# Reshaping a minibinder against a 2Fe-2S protein

The target is a 2Fe-2S iron-sulfur cluster binding domain-containing protein from Nitrososphaerota, possibly one domain of it: MLVKLNVNGIEREVLVDPDDRLLDVLRDEFGYKSVKEGCGTGDCGLCTVLMDGKPVLSCVIPAFQAKNHKITTLEGLNNDPLMKKIQEQFRAHQAAQCGFCTPAMEIIGWHLLSRKKGASKQEIKEAISGTLCRCTGYYDIIDAIYDAGRPE

The starting binder has three helices: SEAEAARRKYERARARPARYLAAQGYSPAKIRRYQELMDRVVYGGDLSEEEVDAIAEEMWRVIQ

Predicted starting complex, target first:
Amino acid sequence: MLVKLNVNGIEREVLVDPDDRLLDVLRDEFGYKSVKEGCGTGDCGLCTVLMDGKPVLSCVIPAFQAKNHKITTLEGLNNDPLMKKIQEQFRAHQAAQCGFCTPAMEIIGWHLLSRKKGASKQEIKEAISGTLCRCTGYYDIIDAIYDAGRPE
Amino acid sequence: SEAEAARRKYERARARPARYLAAQGYSPAKIRRYQELMDRVVYGGDLSEEEVDAIAEEMWRVIQ
């Protein structure tokens, strides 16, 4: 079936089977490699993207269901001032070791901070709790997001 | 066979969201409705673009 998708402000028609995952379309058709597969079952959160500004797990959503919604991956936020602050703080706190979970954590941090200035460390901990990271300590990630949400 | 491979692919694709939704606390009735809507797209054959859009929107409403 042909499905018109809006990803990072780019509209394209893609040929998909009804059971094709949004994750695979974003990676293979659009080339957005920031979207990672960890578990493929919704348990790890590494496939997190934004749909109409809300976090969703791209590995459990069929691609056709994303029609008529705006999908945002990390690549679509690279010029966003808040995302730049988040990425700077991830570097400053060494919050990215192998970097595999980093795009999902940055998207979740962006979503939280775009809705609530000055999020507490507990709020950040709760927001990222659904996303598994094997390499980086959660405290470094929490500290990075916390500092990104503080006034200059 | 090719038909068996397609059934196994869809069985996995059908089960993935159901396991996720169950883990999130959705009722069995909501999960069944979500799966029924997906089945209509997979087996529906000659659905128009507008019909697929309506089903996708309803699937979204089931899970908010």

Binder helix 1 faces the target's Asp17–Arg21 loop and Val60, while helices 2 and 3 meet target Pro18, Pro62, Phe64, Gln65 and Lys67. Every structure and binding outcome here is computed, and none is measured. Each variant substitutes binder residues and is compared with the working design, the best so far.

## Arg16Tyr

Q: Arg16, in helix 1, lies against target Arg21, positive beside positive. What does tyrosine do here?

A: Predicted binding is improved, and this becomes the working design. Tyr16 touches target Thr41, and binder Met38 reaches target Phe64. Relief of charge repulsion may help in this setting.

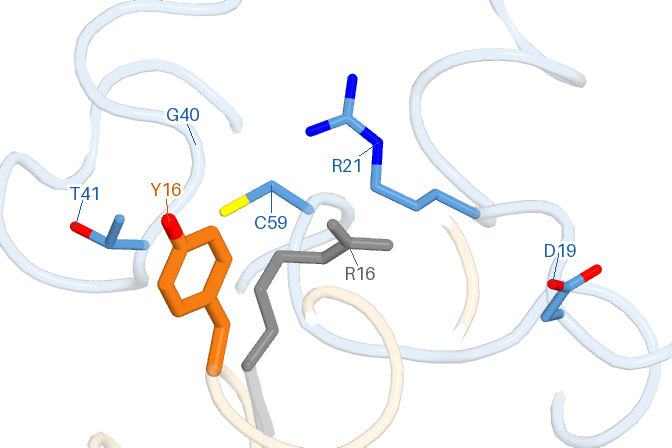
Arg16Tyr near target Arg21 and Thr41, with the old side chain gray, the new one orange and target residues blue. These views use one predicted model apiece and draw its polar contacts as dashes; the description keeps to bonds found in a majority of the models.

## Ala6Arg and Pro17Tyr

Q: In helix 1, Ala6 has no steady partner and Pro17 touches target Val60. How do arginine and tyrosine compare?

A: They bring a predicted gain, and both are kept. Tyr17 hydrogen-bonds to the backbone of target Asp19 and lies against Val60, Ile61 and Pro62, while Tyr16 shifts to bond with target Arg21 and Gly40. Arg6 finds no partner, so Tyr17 is the likelier cause, though it is not tested alone.

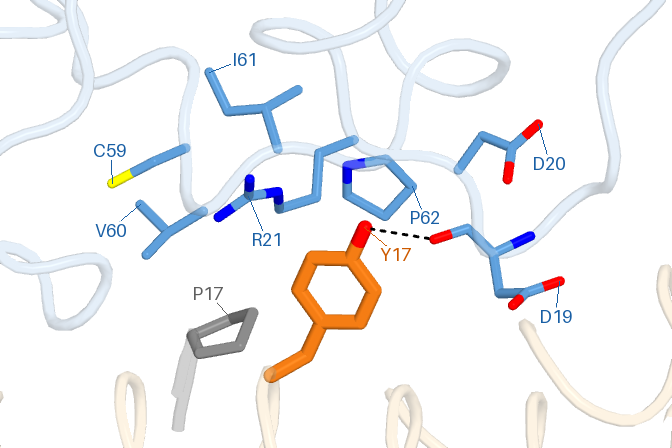
Pro17Tyr with target Asp19, Val60, Ile61 and Pro62.

## Tyr16Arg and Ala56Gly

Q: Tyr16 now hydrogen-bonds to target Arg21, Gly40 and Cys59, and Ala56, in helix 3, rests on target Phe64 and Gln65. What follows from arginine and glycine?

A: The variant is a poorer predicted binder and is set aside. Arg16 gives up those bonds and restores the like-charge pairing. Gly56 bonds to target Gln65 through its backbone but loses the packing, and may loosen the helix. Either could be responsible.

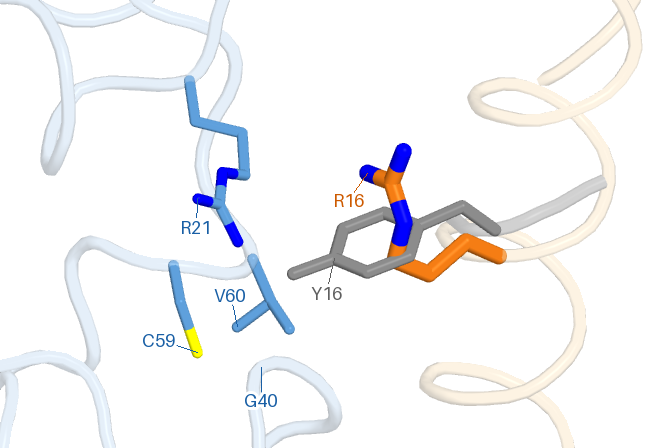
Tyr16Arg with target Arg21, Gly40 and Cys59.

## Tyr16Arg, Tyr20Asp and Gln24Asn

Q: Along helix 1, Tyr16 holds those same bonds, Tyr20 touches target Gly42 and Val60, and Gln24 has no steady partner. What if they become arginine, aspartate and asparagine?

A: The calculation favors the trio, which becomes the working design. Asp20 touches target Cys39, and Asn24 meets target Cys44 and Leu57. Binder Leu21 and Tyr34 engage target Val60, and binder Glu57 bonds to target His69. Smaller side chains may let the binder settle closer, despite like charges pairing Arg16 with target Arg21 and Asp20 with target Glu37. Tyr16 is evidently dispensable here.

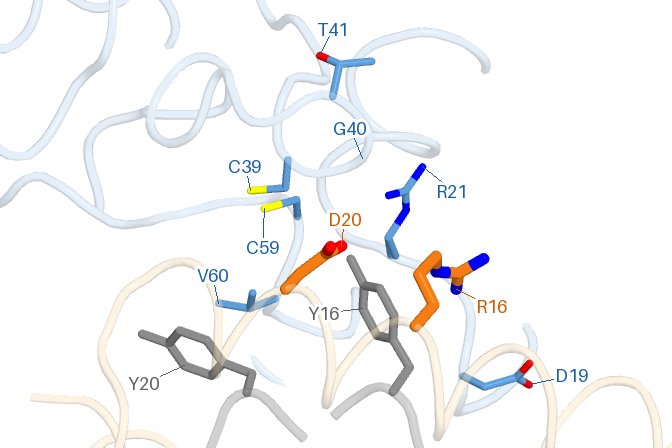
Tyr16Arg and Tyr20Asp near target Arg21, Cys39 and Val60.

## Val41Tyr, Glu49Arg and Trp60Tyr

Q: Val41, in helix 2, touches target Pro18 and Phe64. In helix 3, Glu49 forms a salt bridge with target Lys67, and Trp60 lies against target Met51, Val56 and Ile61 while bonding to Gln65 and His69. How do tyrosine, arginine and tyrosine fare?

A: Predicted binding is sharply reduced, with no reliable placement of the binder, and the working design stands. Crowding at 41, charge reversal at 49 and a smaller ring at 60 are all plausible causes.

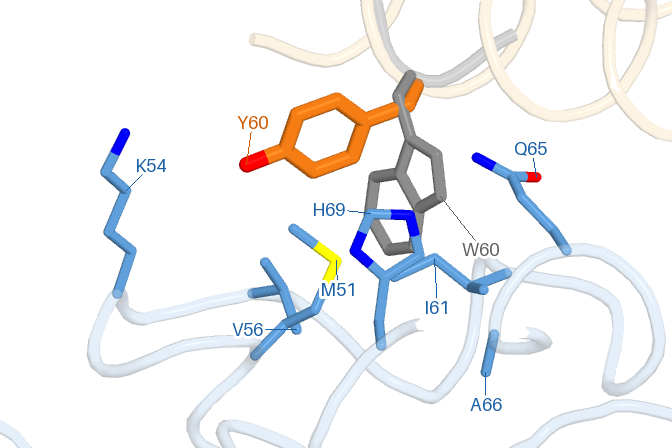
Trp60Tyr, overlaid on the earlier pose, near target Met51, Val56, Gln65 and His69.

## Val42Pro

Q: Val42, in helix 2, only grazes target Pro18. What does proline do?

A: It causes a large predicted loss and is dropped. Pro42 still grazes target Pro18, but farther away, binder Asp20 leaves target Cys39 and Trp60 loses its bond to target His69. Proline lacks a backbone NH and may distort the helix, shifting its neighbors.

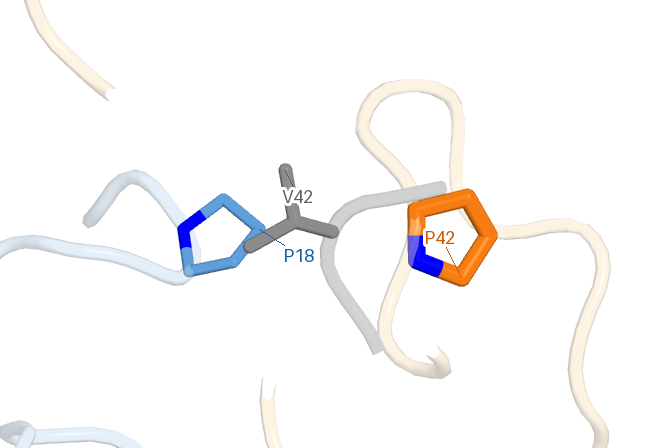
Val42Pro beside target Pro18.

## Arg16Asn, Tyr17Phe and Glu57Asp

Q: Arg16 touches target Arg21, Tyr17 bonds to the target's Asp19 backbone, and Glu57, in helix 3, bonds to target His69. What comes of asparagine, phenylalanine and aspartate?

A: The variant is far inferior by the score and is not kept. Phe17 retains the ring's packing but has no hydroxyl for the bond, and the shorter Asn16 and Asp57 find no steady partners. The missing hydrogen bonds probably matter, though their shares cannot be separated.

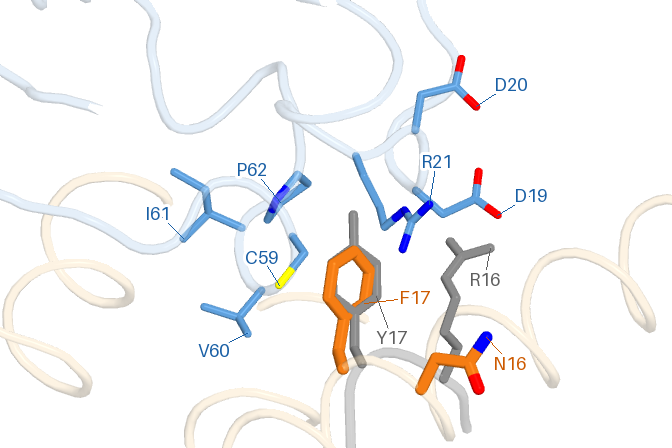
Tyr17Phe and Arg16Asn near target Asp19, Arg21 and Val60.

## Arg6His, Val41Tyr and Trp60Gln

Q: Arg6 has no steady partner, Val41 meets target Pro18 and Phe64, and Trp60 spans target Met51, Val56 and Ile61. How do histidine, tyrosine and glutamine compare?

A: The calculation strongly disfavors them and finds no dependable pose, so none is retained. Glutamine can hydrogen-bond but lacks tryptophan's broad nonpolar face. Tyr41 again accompanies the change at 60, so either may be at fault.

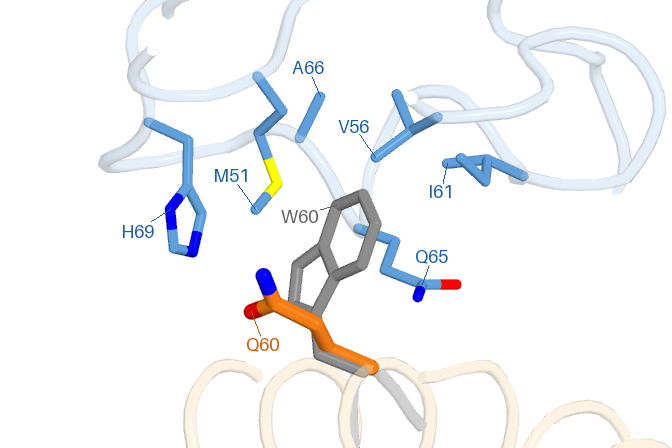
Trp60Gln, overlaid on the earlier pose, near target Met51, Val56 and Ile61.

## Tyr10Ala

Q: Tyr10, in helix 1, rests on target Asp19. What happens with alanine?

A: Predicted binding is essentially unchanged, and the working design keeps Tyr10. Ala10 only brushes target Asp19, while binder Val42 moves against target Pro18 and Asp19. The ring seems to add little, or its neighbor compensates.

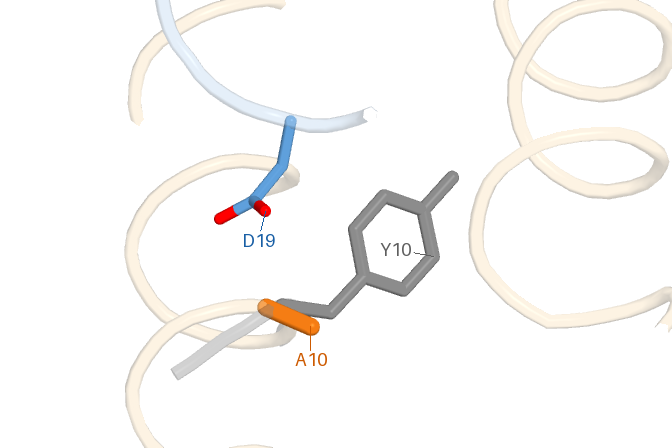
Tyr10Ala beside target Asp19.

## Arg6Ala and Tyr17Pro

Q: Arg6 makes no steady contact, while Tyr17 links target Asp19 and Arg21 with Val60, Ile61 and Pro62. What if the original alanine and proline return?

A: A large predicted loss follows, the binder's position becomes uncertain, and the reversal is discarded. Proline offers neither the ring's reach nor its hydroxyl, which points to position 17 without excluding a role for Arg6.

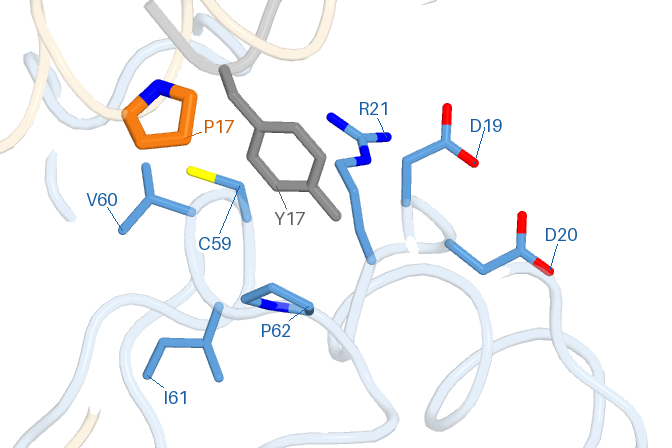
Tyr17Pro with target Asp19, Arg21, Val60 and Pro62.

## Tyr17Ile and Met59Ser

Q: Tyr17 bonds to target Asp19 and covers Val60, and Met59, in helix 3, lies across target Pro62, Phe64 and Gln65. How do isoleucine and serine fare?

A: This is a far poorer predicted binder, without a trustworthy pose, and it is set aside. Isoleucine cannot make tyrosine's hydrogen bond, and serine is probably too small and polar to replace methionine.

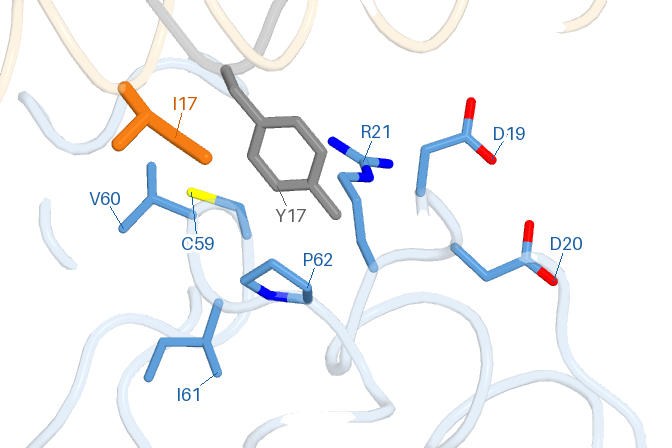
Tyr17Ile with target Asp19, Val60, Ile61 and Pro62.

## Lys9Leu and Ala23Val

Q: In helix 1, Lys9 forms salt bridges with target Asp17, Asp19 and Asp20, and Ala23 grazes target Cys44. What do leucine and valine do?

A: Predicted binding is greatly reduced, no convincing complex emerges, and both are dropped. Leucine leaves the acidic loop without its countercharge, the likelier cause, although branched valine may also crowd the site or weaken the helix.

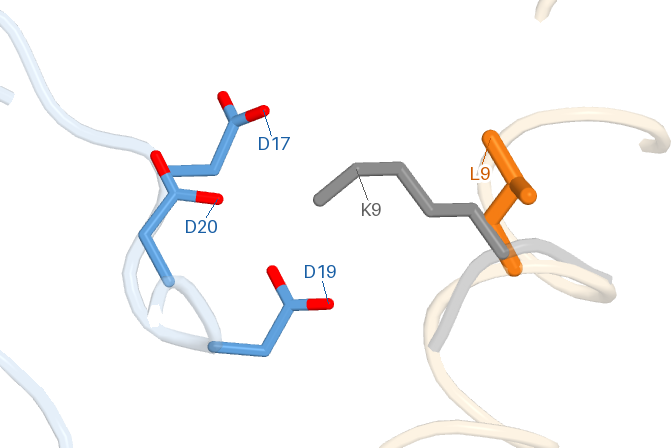
Lys9Leu facing target Asp17, Asp19 and Asp20.

## Val42Leu

Q: Val42 makes only glancing contact with target Pro18. What does leucine do?

A: The score is about level, so Val42 stays. Leu42 reaches target Pro18 and Asp19, but binder Lys9 loses its salt bridge to target Asp20, and the effects may cancel. Unlike proline, leucine suits a helix.

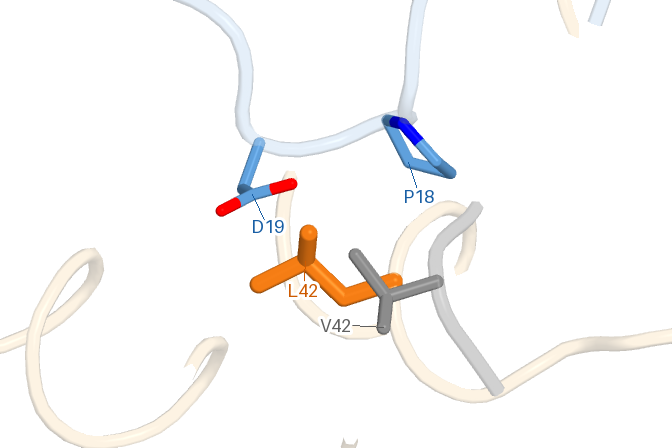
Val42Leu with target Pro18 and Asp19.

## Leu21Lys, Asn24Ser and Met59Lys

Q: Leu21, in helix 1, touches target Val60, Asn24 meets target Cys44 and Leu57, and Met59 covers target Pro62 and Phe64. What follows from lysine, serine and lysine?

A: The variant is strongly disfavored by the calculation, has no well-defined placement, and is not kept. Both lysines would press charge against nonpolar surface, and serine shortens the reach at 24. Any could contribute.

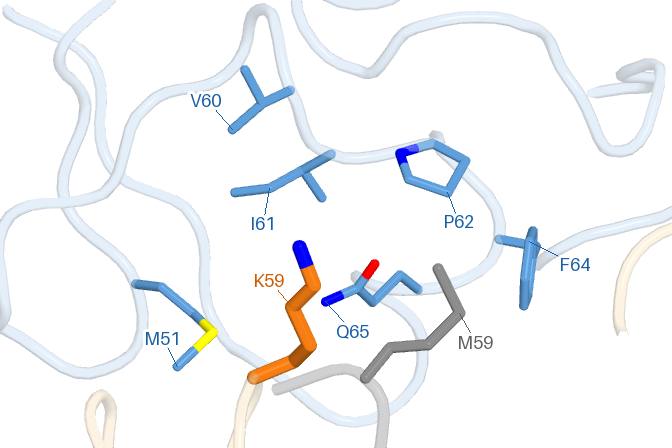
Met59Lys, overlaid on the earlier pose, near target Pro62, Phe64 and Gln65.

## Arg16Glu, Asp20Glu and Asp53Arg

Q: Arg16 sits by target Arg21, Asp20 by target Glu37 and Cys39, and Asp53, in helix 3, forms a salt bridge with target Lys67. How do glutamate, glutamate and arginine compare?

A: They produce a large predicted loss with no credible pose, and are discarded. Glu16 might attract target Arg21, but Arg53 would repel target Lys67, and the longer Glu20 may carry its charge nearer target Glu37.

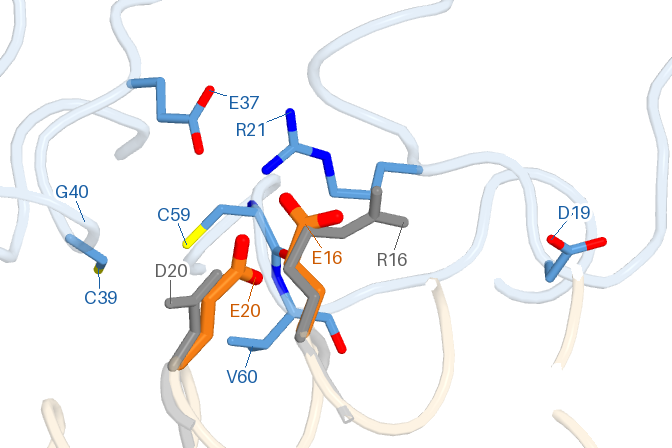
Asp20Glu and Arg16Glu, overlaid on the earlier pose, near target Arg21, Glu37 and Cys39.

## Met59Leu

Q: Met59 touches target Pro62, Phe64 and Gln65. What does leucine do in its place?

A: Predicted binding is reduced, and Met59 stays. Leu59 touches only target Phe64, and binder Tyr34 loses its hold on target Gln65. Nonpolar character alone seems insufficient, and methionine's longer, unbranched chain probably fits better.

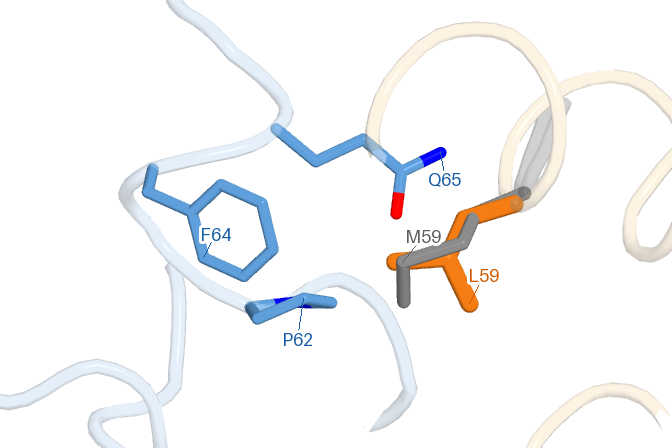
Met59Leu with target Pro62, Phe64 and Gln65.

## What this target wants

The best design, a far better predicted binder than the start, carries Ala6Arg, Pro17Tyr, Tyr20Asp and Gln24Asn, with Arg16 restored: SEAEARRRKYERARARYARDLAANGYSPAKIRRYQELMDRVVYGGDLSEEEVDAIAEEMWRVIQ

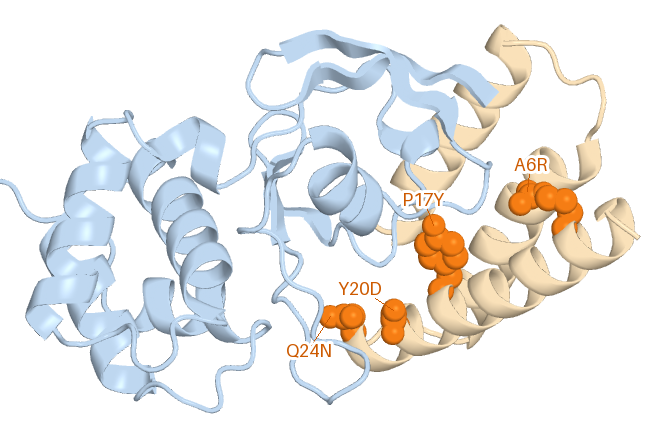
The final complex, with the target pale blue, the binder pale orange and side chains that differ from the start as orange spheres.

On helix 1, the predictions favor tyrosine at 17, with its ring on target Val60, Ile61 and Pro62 and its hydroxyl at the Asp19 backbone. They also favor a positive charge at 9 facing the acidic loop, nonpolar Leu21, and short polar residues at 20 and 24.

On the other helices, they favor compact Val41 and Ala56 beside target Phe64, flexible Met59 across target Pro62, Phe64 and Gln65, and broad Trp60 over target Met51, Val56 and Ile61. Acidic residues at 49 and 53 suit target Lys67, and Glu57 reaches target His69. Apart from Met59, these preferences rest on combined substitutions and are tentative.

Position 10 tolerates alanine and position 42 tolerates leucine. The predictions argue against proline at 42 and leucine at 59 and, less directly, against losing the hydroxyl at 17, placing charge on the nonpolar patches, or facing target Lys67 with a positive side chain.